The target was a PPOX class probable F420-dependent enzyme from Rhodobacterales.

Target sequence: MINKFTRDLIEHWHLGFVASADAEGNPNVSPKGSFVVHDDTTISFAEMRSPDTLANIAVRPQVEVNFVDILTRRGVLIKGEAHFVAREDARYPTLRPLYTNRWPELEPMFTGFVVIKVTDCKPLATPSYDMGVTSEDLCTKWAQRVRDITIVHKQEELQAC

Starting minibinder sequence: HLDYNSPEGKAMQAKIKAIEAEFARVMEENAKLLTQEELIAFFNGFAAIVDEWDNGGDLEEIYAQLEALLAEQEAVIAQK

The predicted pose of the binder on its target:
């Protein structure tokens, strides 16, 4: 289900956009930055003060997560069912080291972990690939765009004085 | 196999809870010695056994599986 491309994408970028919905179907999207891939059907993230996401998965466990490489514009949409592992859960102390070994500085902010059982994975890609653009072309282009944006931010800071 | 509600089944479940707690304690105390791959493998093994317990599995088999997992954990740690 989770293949090597998807695992590498998650492990290199970490940032995922988690979509959930309340009982009435109102959507919520929350960015999360501390994902762990457990196996081909299981990912998790550390929960740090996202009460809307927790409230939603308690009543509707179905979630979707979007991961994107912003340079190559390739990504994945993951569908799954989420559950929350609170500090009091017997599994909490076995999950915690997976995060504290990688992000020890984040531990004071953890309220628990959201574990997602993956039910489907769908690749995402910019339409540019259909026209023969290579990932190297896109990476070069979008890396330059990031540098250009950084220059604009510095110019705005100087003018704001 | 033991009935979960019998005196023997309840006693076995108490043993399972005790070894579950020991596994978690050893994991937390020695996590820095383990690779990310080892941590994931131990968590996945632990979670699968707990899922069997939640689904009414054979208590003697569950205890034996946790005991073996703890022994493997301790053996891996001893090699560090």
């Amino acid at each position: 289900m989770i293949n090597k491309f998807t695992r590498d994408l998650i492990e290199h970028w970490h940032l995922g956009f988690v979509a959930s919905a309340d009982a009435e179907g109102n959507p919520n999207v929350s960015p999360k930055g501390s994902f762990v891939v457990h196996d081909d059907t299981t990912i998790s993230f550390a929960e740090m003060r996202s009460p809307d996401t927790l409230a939603n998965i308690a009543v509707r466990p179905q979630v979707e997560v979007n991961f994107v490489d912003i340079l190559t514009r390739r990504g994945v949409l993951i569908k799954g069912e989420a559950h929350f592992v609170a500090r009091e859960d017997a599994r909490y102390p076995t999950l915690r080291p997976l995060y504290t070994n990688r992000w020890p500085e984040l531990e004071p902010m953890f309220t628990g972990f959201v574990v997602i059982k993956v039910t489907d994975c769908k690749p995402l890609a910019t339409p540019s690939y259909d026209m023969g653009v290579t990932s190297e072309d896109l990476c070069t282009k979008w890396a330059q765009r990031v540098r250009d944006i950084t220059i604009v931010h510095k110019q705005e800071e100087l003018q704001a004085c | 196999h033991l009935d979960y509600n019998s005196p023997e089944g309840k006693a076995m479940q108490a043993k399972i809870k005790a070894i579950e707690a020991e596994f978690a304690r050893v994991m937390e105390e020695n996590a820095k010695l383990l690779t990310q791959e080892e941590l994931i493998a131990f968590f996945n093994g632990f979670a699968a056994i707990v899922d069997e317990w939640d689904n009414g599995g054979d208590l003697e088999e569950i205890y034996a599986q946790l005991e073996a997992l703890l022994a493997e954990q301790e053996a891996v740690i001893a090699q560090k």

All structures and outcomes below were computed, not measured in an assay.

In round 1, when L34V and Q36H were applied, binding was predicted to weaken greatly. Binder Leu34, in a loop, had grazed target Asn101, while Gln36, on binder helix 2, had lightly touched target Val36, Leu98 and Arg102. The variant could not be placed reliably on the target. Such marginal contacts did not explain so large a loss, and the starting design remained the running best.

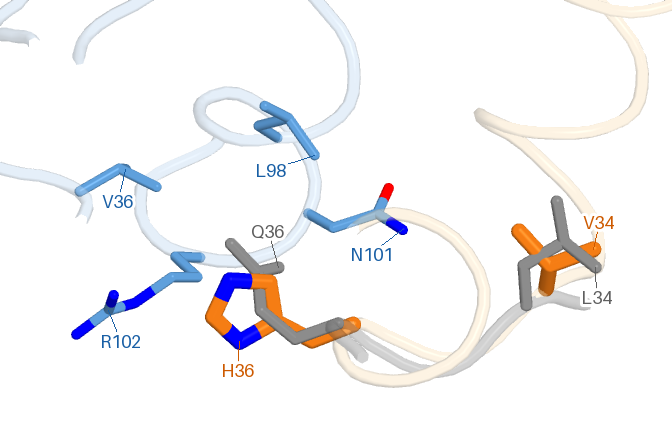
L34V and Q36H overlaid on the earlier pose, with old side chains in gray, new ones in orange and target Val36, Leu98, Asn101 and Arg102 in blue. Each close-up shows one of several predicted models, with close polar atoms joined by dashes; the description keeps to bonds found in a majority of the models.

In round 2, A24H left predicted affinity much improved over the running best. Ala24, on binder helix 1, had rested against target Pro93. Histidine kept that contact, reached target Ala90 and hydrogen-bonded to its backbone. A ring able both to pack and to form a hydrogen bond plausibly suited this junction of loop and helix. The substitution was carried forward.

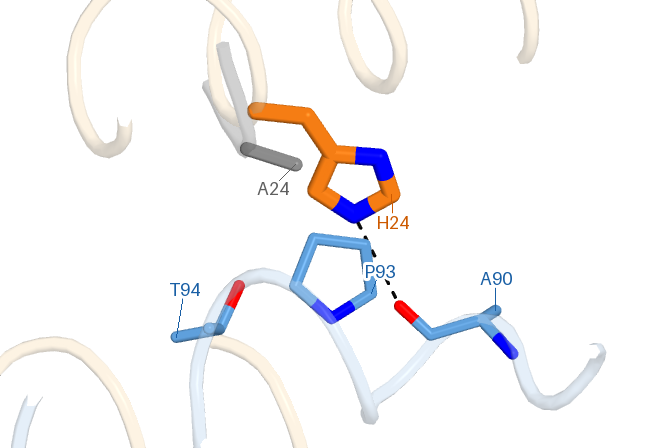
A24H beside target Ala90, Pro93 and Thr94.

Introducing K32A and I40L in round 3 was predicted to leave binding about the same. Binder position 32 only brushed target Asn101 with either side chain. Leucine at binder position 40 kept the packing against target His38 and Leu98 but lost Val36, and binder Phe43 and Ala47 lost contact with target Arg91. These particular contacts appeared dispensable, but neither substitution was kept.

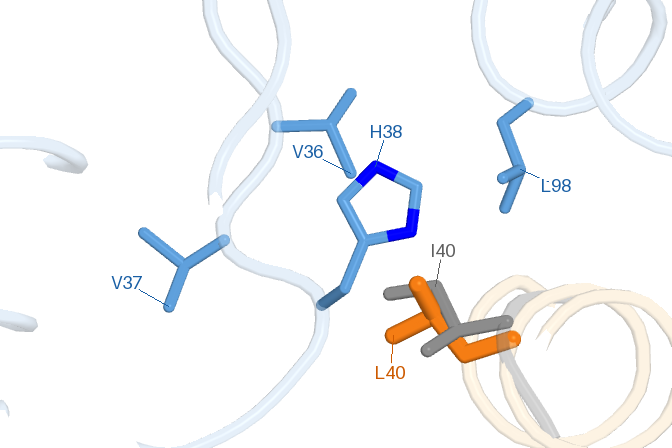
I40L beside target Val36, Val37, His38 and Leu98.

In round 4, H24L and K32Y in the binder were expected to lower affinity sharply. Leucine still met target Pro93 but lost both the packing and the hydrogen bond at Ala90, and the tyrosine found no lasting partner. The binder also shifted, and its Phe43 left target Arg91. Leucine's lack of a polar group may have contributed, although its effect was not separated from that of K32Y. The pair was discarded.

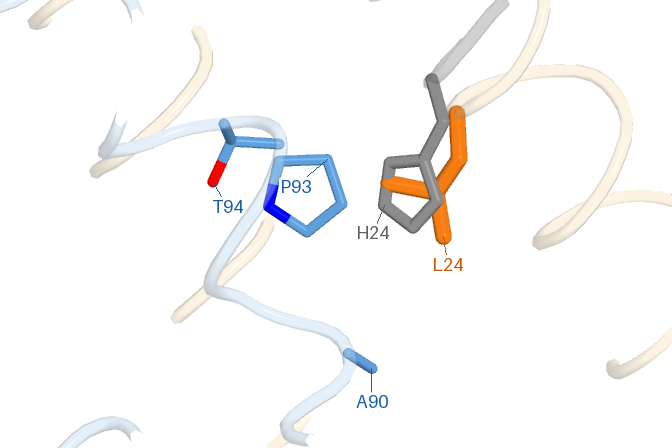
H24L beside target Ala90, Pro93 and Thr94.

Given L39M and F46N in round 5, modelled binding was greatly diminished. Binder Leu39 had lain against target Pro97, Leu98 and Asn101, and binder Phe46 against target Ala90, Arg91 and Thr94. No dependable arrangement emerged for the variant, which was not kept. A more flexible chain at 39 or a small amide in place of the ring at 46 could each have loosened the nonpolar face of binder helix 2.

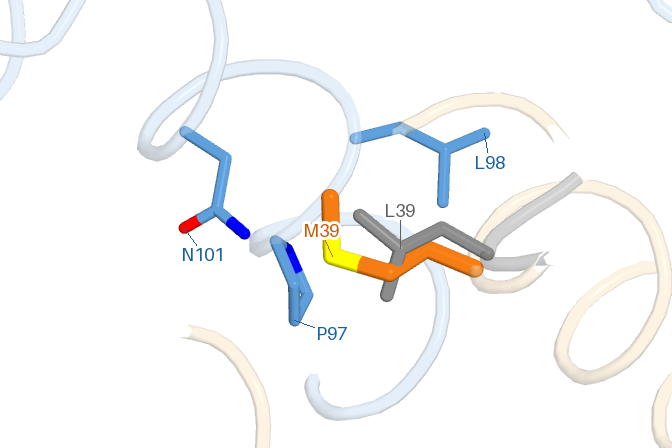
L39M overlaid on the earlier pose, with target Pro97, Leu98 and Asn101.

For F43W in round 6, the prediction was that binding fell steeply. Binder Phe43 had sat among target His38, Arg91, Thr94, Leu95 and Leu98, at the center of the interface. With tryptophan as the only change, the binder had no reliable placement, suggesting that the larger indole did not fit a site that accommodated a phenyl ring. Phenylalanine was retained.

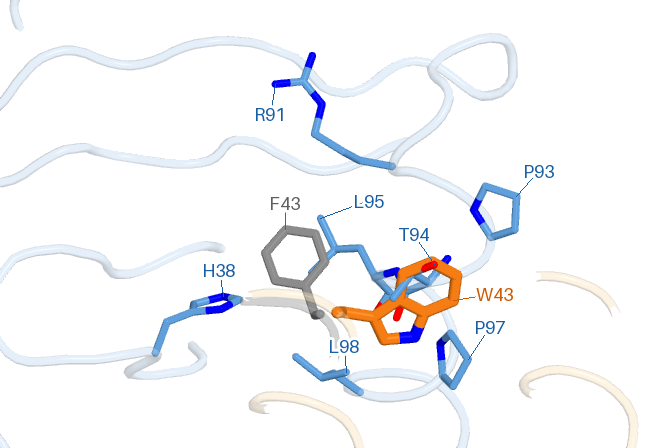
F43W overlaid on the earlier pose, amid target His38, Arg91, Thr94, Leu95 and Leu98.

When H24R and N44I were applied in round 7, binding was expected to weaken markedly. Binder His24 had hydrogen-bonded to the backbone of target Ala90, and binder Asn44 to both the backbone and side chain of target His38. Isoleucine cannot form side-chain hydrogen bonds, and arginine holds its donors farther out than histidine. Either change might have been responsible, but the complex was too uncertain to tell, and both were dropped.

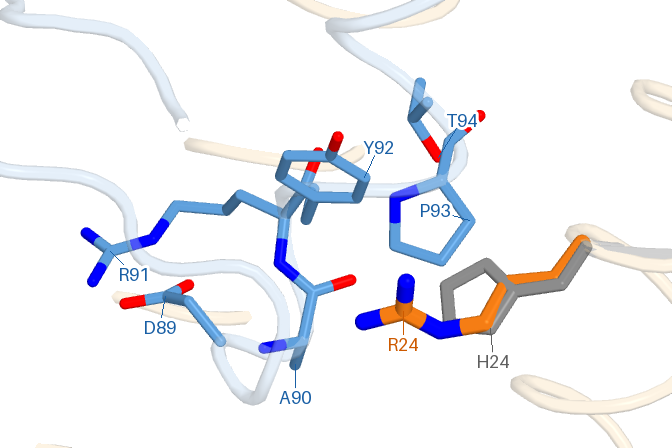
H24R overlaid on the earlier pose, along target Asp89 to Thr94.

In round 8, E20M and F23Y left predicted affinity close to that of the running best. Binder position 20 skimmed target Ala90 before and after. Tyrosine at binder position 23 packed against target Thr94, which phenylalanine had only grazed in the running best. The site thus seemed to tolerate another aromatic ring, but the pair brought no net gain and was not adopted.

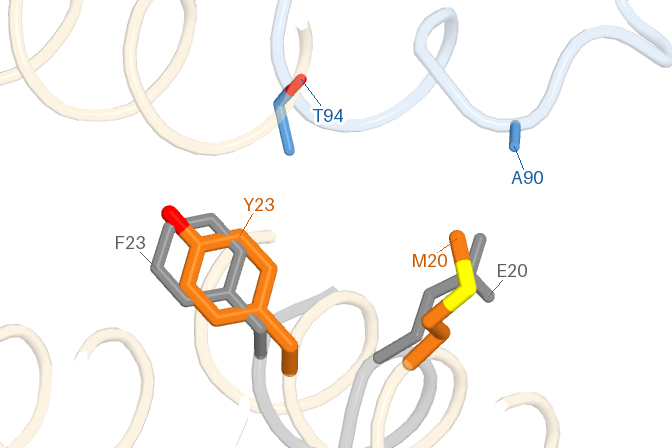
E20M and F23Y beside target Ala90 and Thr94.

Introducing Q36V in round 9 was predicted to lower binding substantially. In the running best, binder Gln36 hydrogen-bonded to the backbone of target Leu98. Valine made no persistent contact, the binder moved, and the backbone hydrogen bond from binder Ala31 to target Asn101 disappeared. The long, polar glutamine probably helped hold this end of the interface in register, and it was retained.

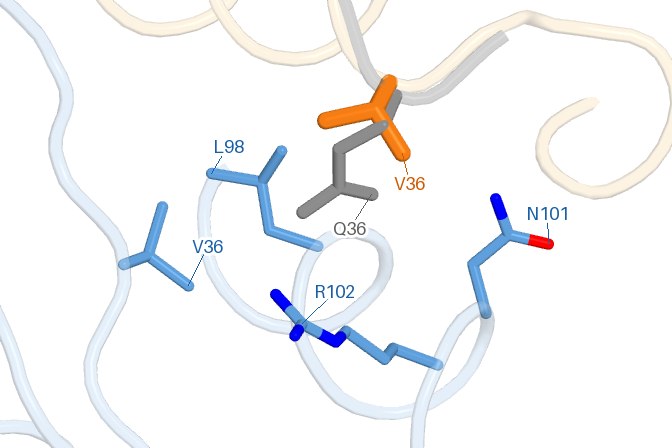
Q36V beside target Val36, Leu98, Asn101 and Arg102.

In round 10, E20D and A31K in the binder were expected to reduce affinity greatly. Binder Glu20 had scarcely reached target Ala90, whereas binder Ala31 had packed against target Pro97 and made the backbone hydrogen bond to Asn101. The variant could not be positioned with confidence and was discarded. Lysine may have crowded this close approach or been repelled by nearby target Arg96, though neither substitution was tested alone.

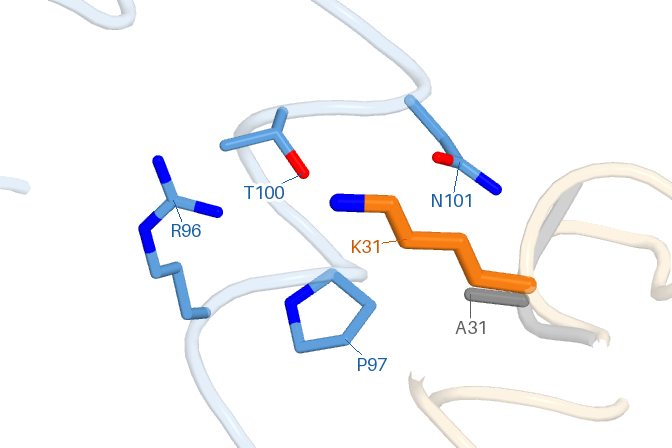
A31K overlaid on the earlier pose, with target Arg96, Pro97, Thr100 and Asn101.

Given F42A and F43I in round 11, computed binding was much diminished. Binder Phe42 had only brushed target Thr94, while binder Phe43 had filled the central site between target His38 and the helix bearing Leu95 and Leu98. No trustworthy complex resulted, and the pair was dropped. Branched isoleucine may have filled that site poorly, and removing the neighboring ring may have disturbed the binder's own packing.

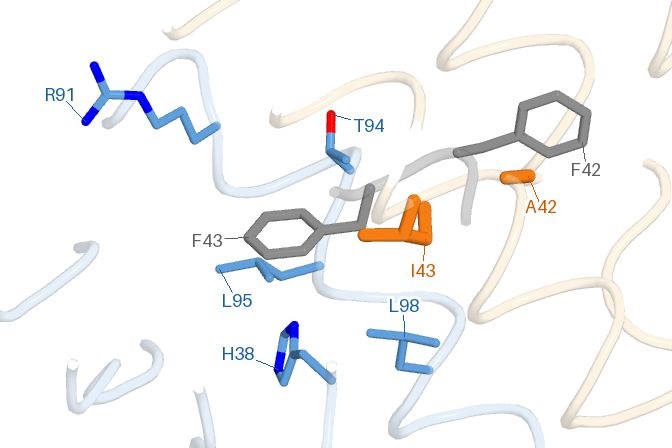
F42A and F43I with target His38, Arg91, Thr94, Leu95 and Leu98.

For H24F and N44T in round 12, predicted binding was far down. Phenylalanine offered a ring but no donor for the backbone of target Ala90. Threonine, though polar, is shorter than asparagine and may have failed to reach target His38. With no reliable placement for the variant, both explanations remained tentative, and the running best was unchanged.

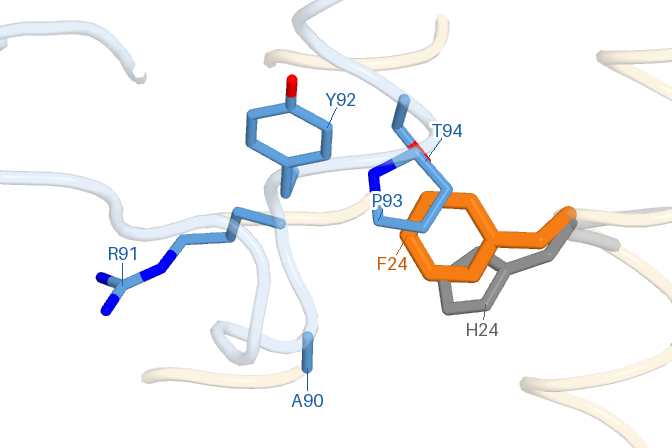
H24F overlaid on the earlier pose, along target Ala90 to Thr94.

When E20Q and D54E were applied in round 13, binding was predicted to strengthen. Binder position 20 still only grazed target Ala90. Asp54, on binder helix 2, had lacked a stable partner, but the longer glutamate formed a salt bridge with target Arg91. That pairing plausibly outweighed its approach to the like-charged target Asp89 and the loss of packing between binder Phe43 and target Arg91. The two substitutions were not separated, and both were carried forward.

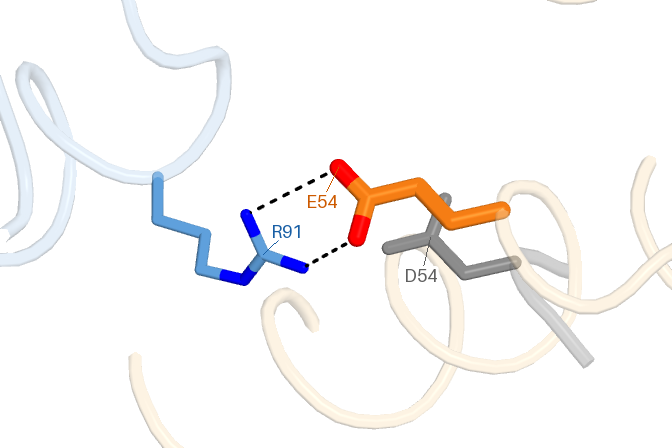
D54E beside target Arg91.

In round 14, W53Y left predicted affinity essentially level with the running best. Neither aromatic side chain at binder position 53 made sustained contact with the target, consistent with a position outside the interface. Tryptophan was kept.

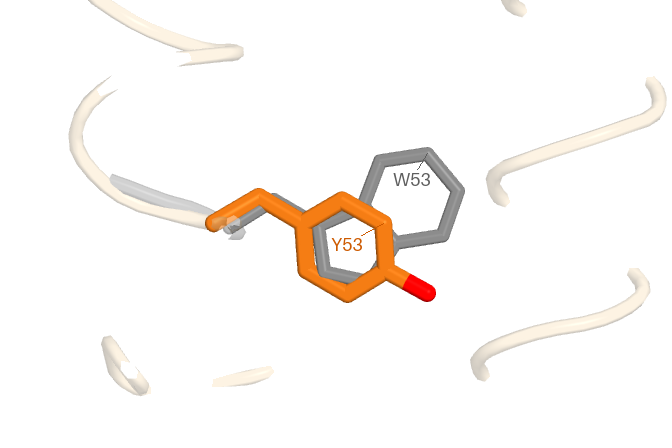
W53Y, with no target residue near enough to be drawn.

Introducing H24A and Q73M in round 15 was predicted to raise binding. The restored alanine kept target Pro93 but gave up Ala90, and position 73, on binder helix 3, had no lasting target contact before or after. Elsewhere, binder Met27 moved from target Pro97 to Thr94, binder Gln36 regained its hydrogen bond to the backbone of target Leu98, and binder Leu39 picked up target Asn101. Binder Ala31 and Phe46 lost target Pro97 and Ala90, respectively.

These exchanges did not clearly explain a gain that accompanied reversal of the round 2 substitution. The value of histidine may have depended on the surrounding sequence, or methionine may have acted indirectly. Both substitutions were carried forward.

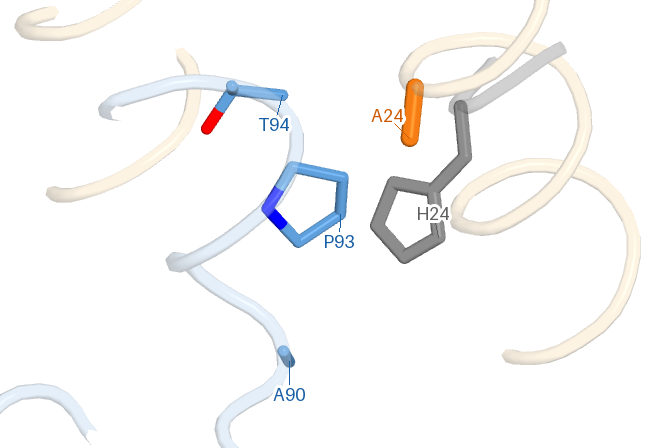
H24A beside target Ala90, Pro93 and Thr94.

In round 16, F23I in the binder was expected to lower affinity. Phenylalanine packed against target Thr94 in the running best, whereas isoleucine hardly reached it, and a new contact between binder Met27 and target Pro97 did not compensate. Together with the tolerated tyrosine of round 8, this suggested that the position benefited from the reach of an aromatic ring. Phenylalanine stayed.

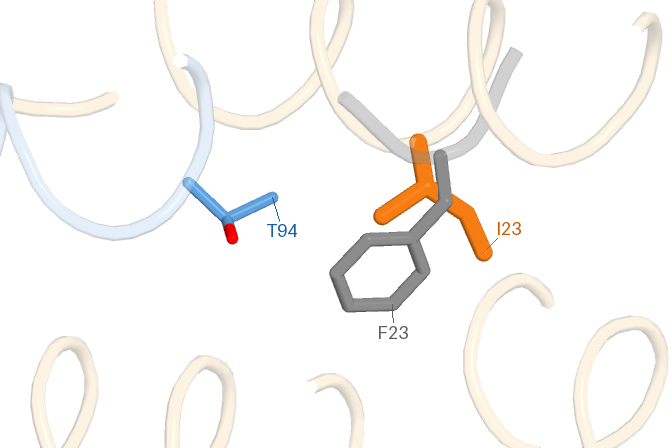
F23I beside target Thr94.

Given F43A and F46L in round 17, modelled binding was severely diminished. Alanine at binder position 43 still touched target Thr94 and Leu98 but lost His38, Arg91 and Leu95, while leucine at 46 preserved the contact with target Thr94. Binder Gln20 gained packing and a hydrogen bond to the backbone at target Ala90, and binder Glu28 formed a salt bridge with target Arg96. These peripheral gains apparently could not offset an underfilled center, although F46L may also have contributed. Neither substitution was kept.

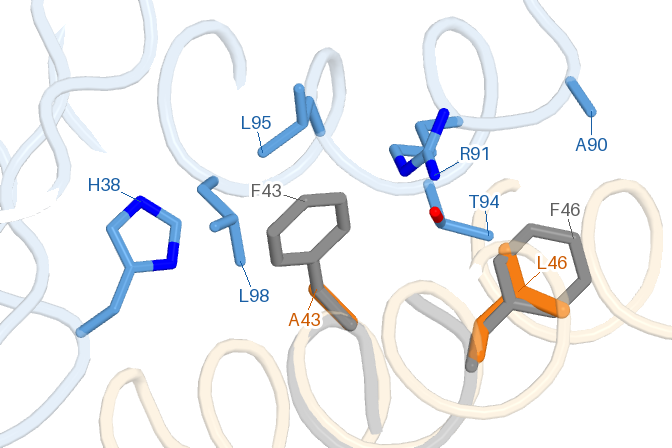
F43A and F46L with target His38, Ala90, Arg91, Thr94, Leu95 and Leu98.

For Q20R and D51K in round 18, the prediction was a large drop in binding. The new arginine packed against target Ala90, but lysine abolished the salt bridge from binder Asp51 to target Arg91 and found no steady partner. Target Arg91 lost contact with binder Val50 and gained it with binder Phe46, and binder Gln36 packed against target Arg102. Charge reversal beside a target arginine was the likelier cause, though it was not isolated. The pair was discarded.

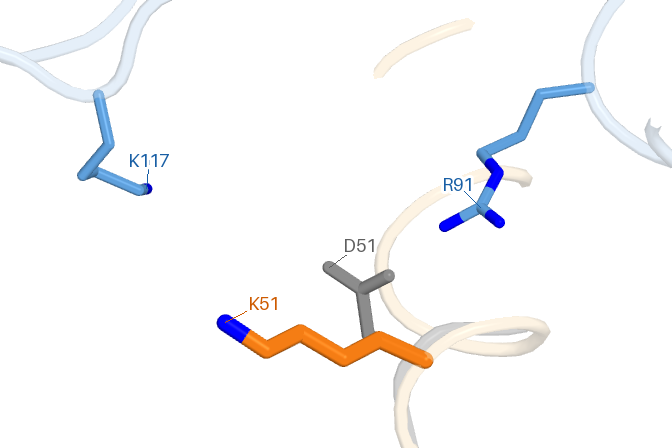
D51K beside target Arg91 and Lys117.

The best design overall came from round 15 and differed from the start by E20Q, D54E and Q73M. Its predicted binding was far better than that of the starting design, and its interface was modelled with confidence.

Final sequence: HLDYNSPEGKAMQAKIKAIQAEFARVMEENAKLLTQEELIAFFNGFAAIVDEWENGGDLEEIYAQLEALLAEMEAVIAQK

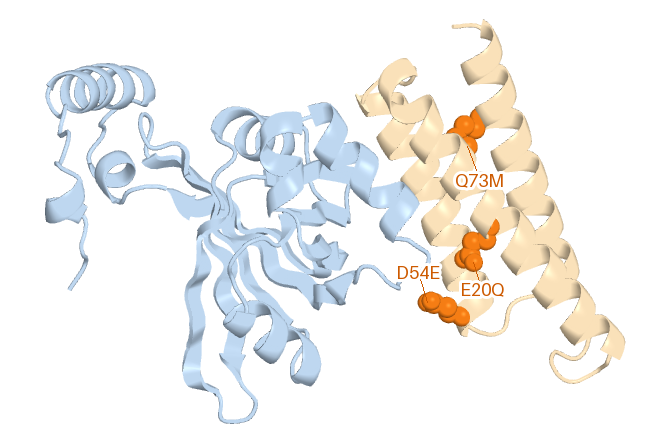
The final complex, with the target in pale blue, the binder in pale orange and the side chains changed from the start as orange spheres.

Overall, the predictions favored a nonpolar face on binder helix 2, made of Leu39, Ile40, Phe43 and Phe46, laid across the target strand bearing Val36 and His38 and the target helix bearing Thr94 to Asn101. Phenylalanine was preferred at the central position 43, where tryptophan fared poorly alone, as did isoleucine and alanine in paired substitutions. On binder helix 1, they favored an aromatic ring at 23 against target Thr94 and, less certainly, a small residue at 31. Alanine or histidine served at 24 beside target Pro93, depending on context, whereas paired substitutions containing leucine, arginine or phenylalanine there all fared badly.

Around this core, the predictions favored amides at binder Gln36 and Asn44, hydrogen-bonded to target Leu98 and His38, respectively, and acids at binder Asp51 and Glu54, paired with target Arg91. They argued against resizing the central ring, replacing those amides with branched side chains, or reversing the charge opposite target Arg91.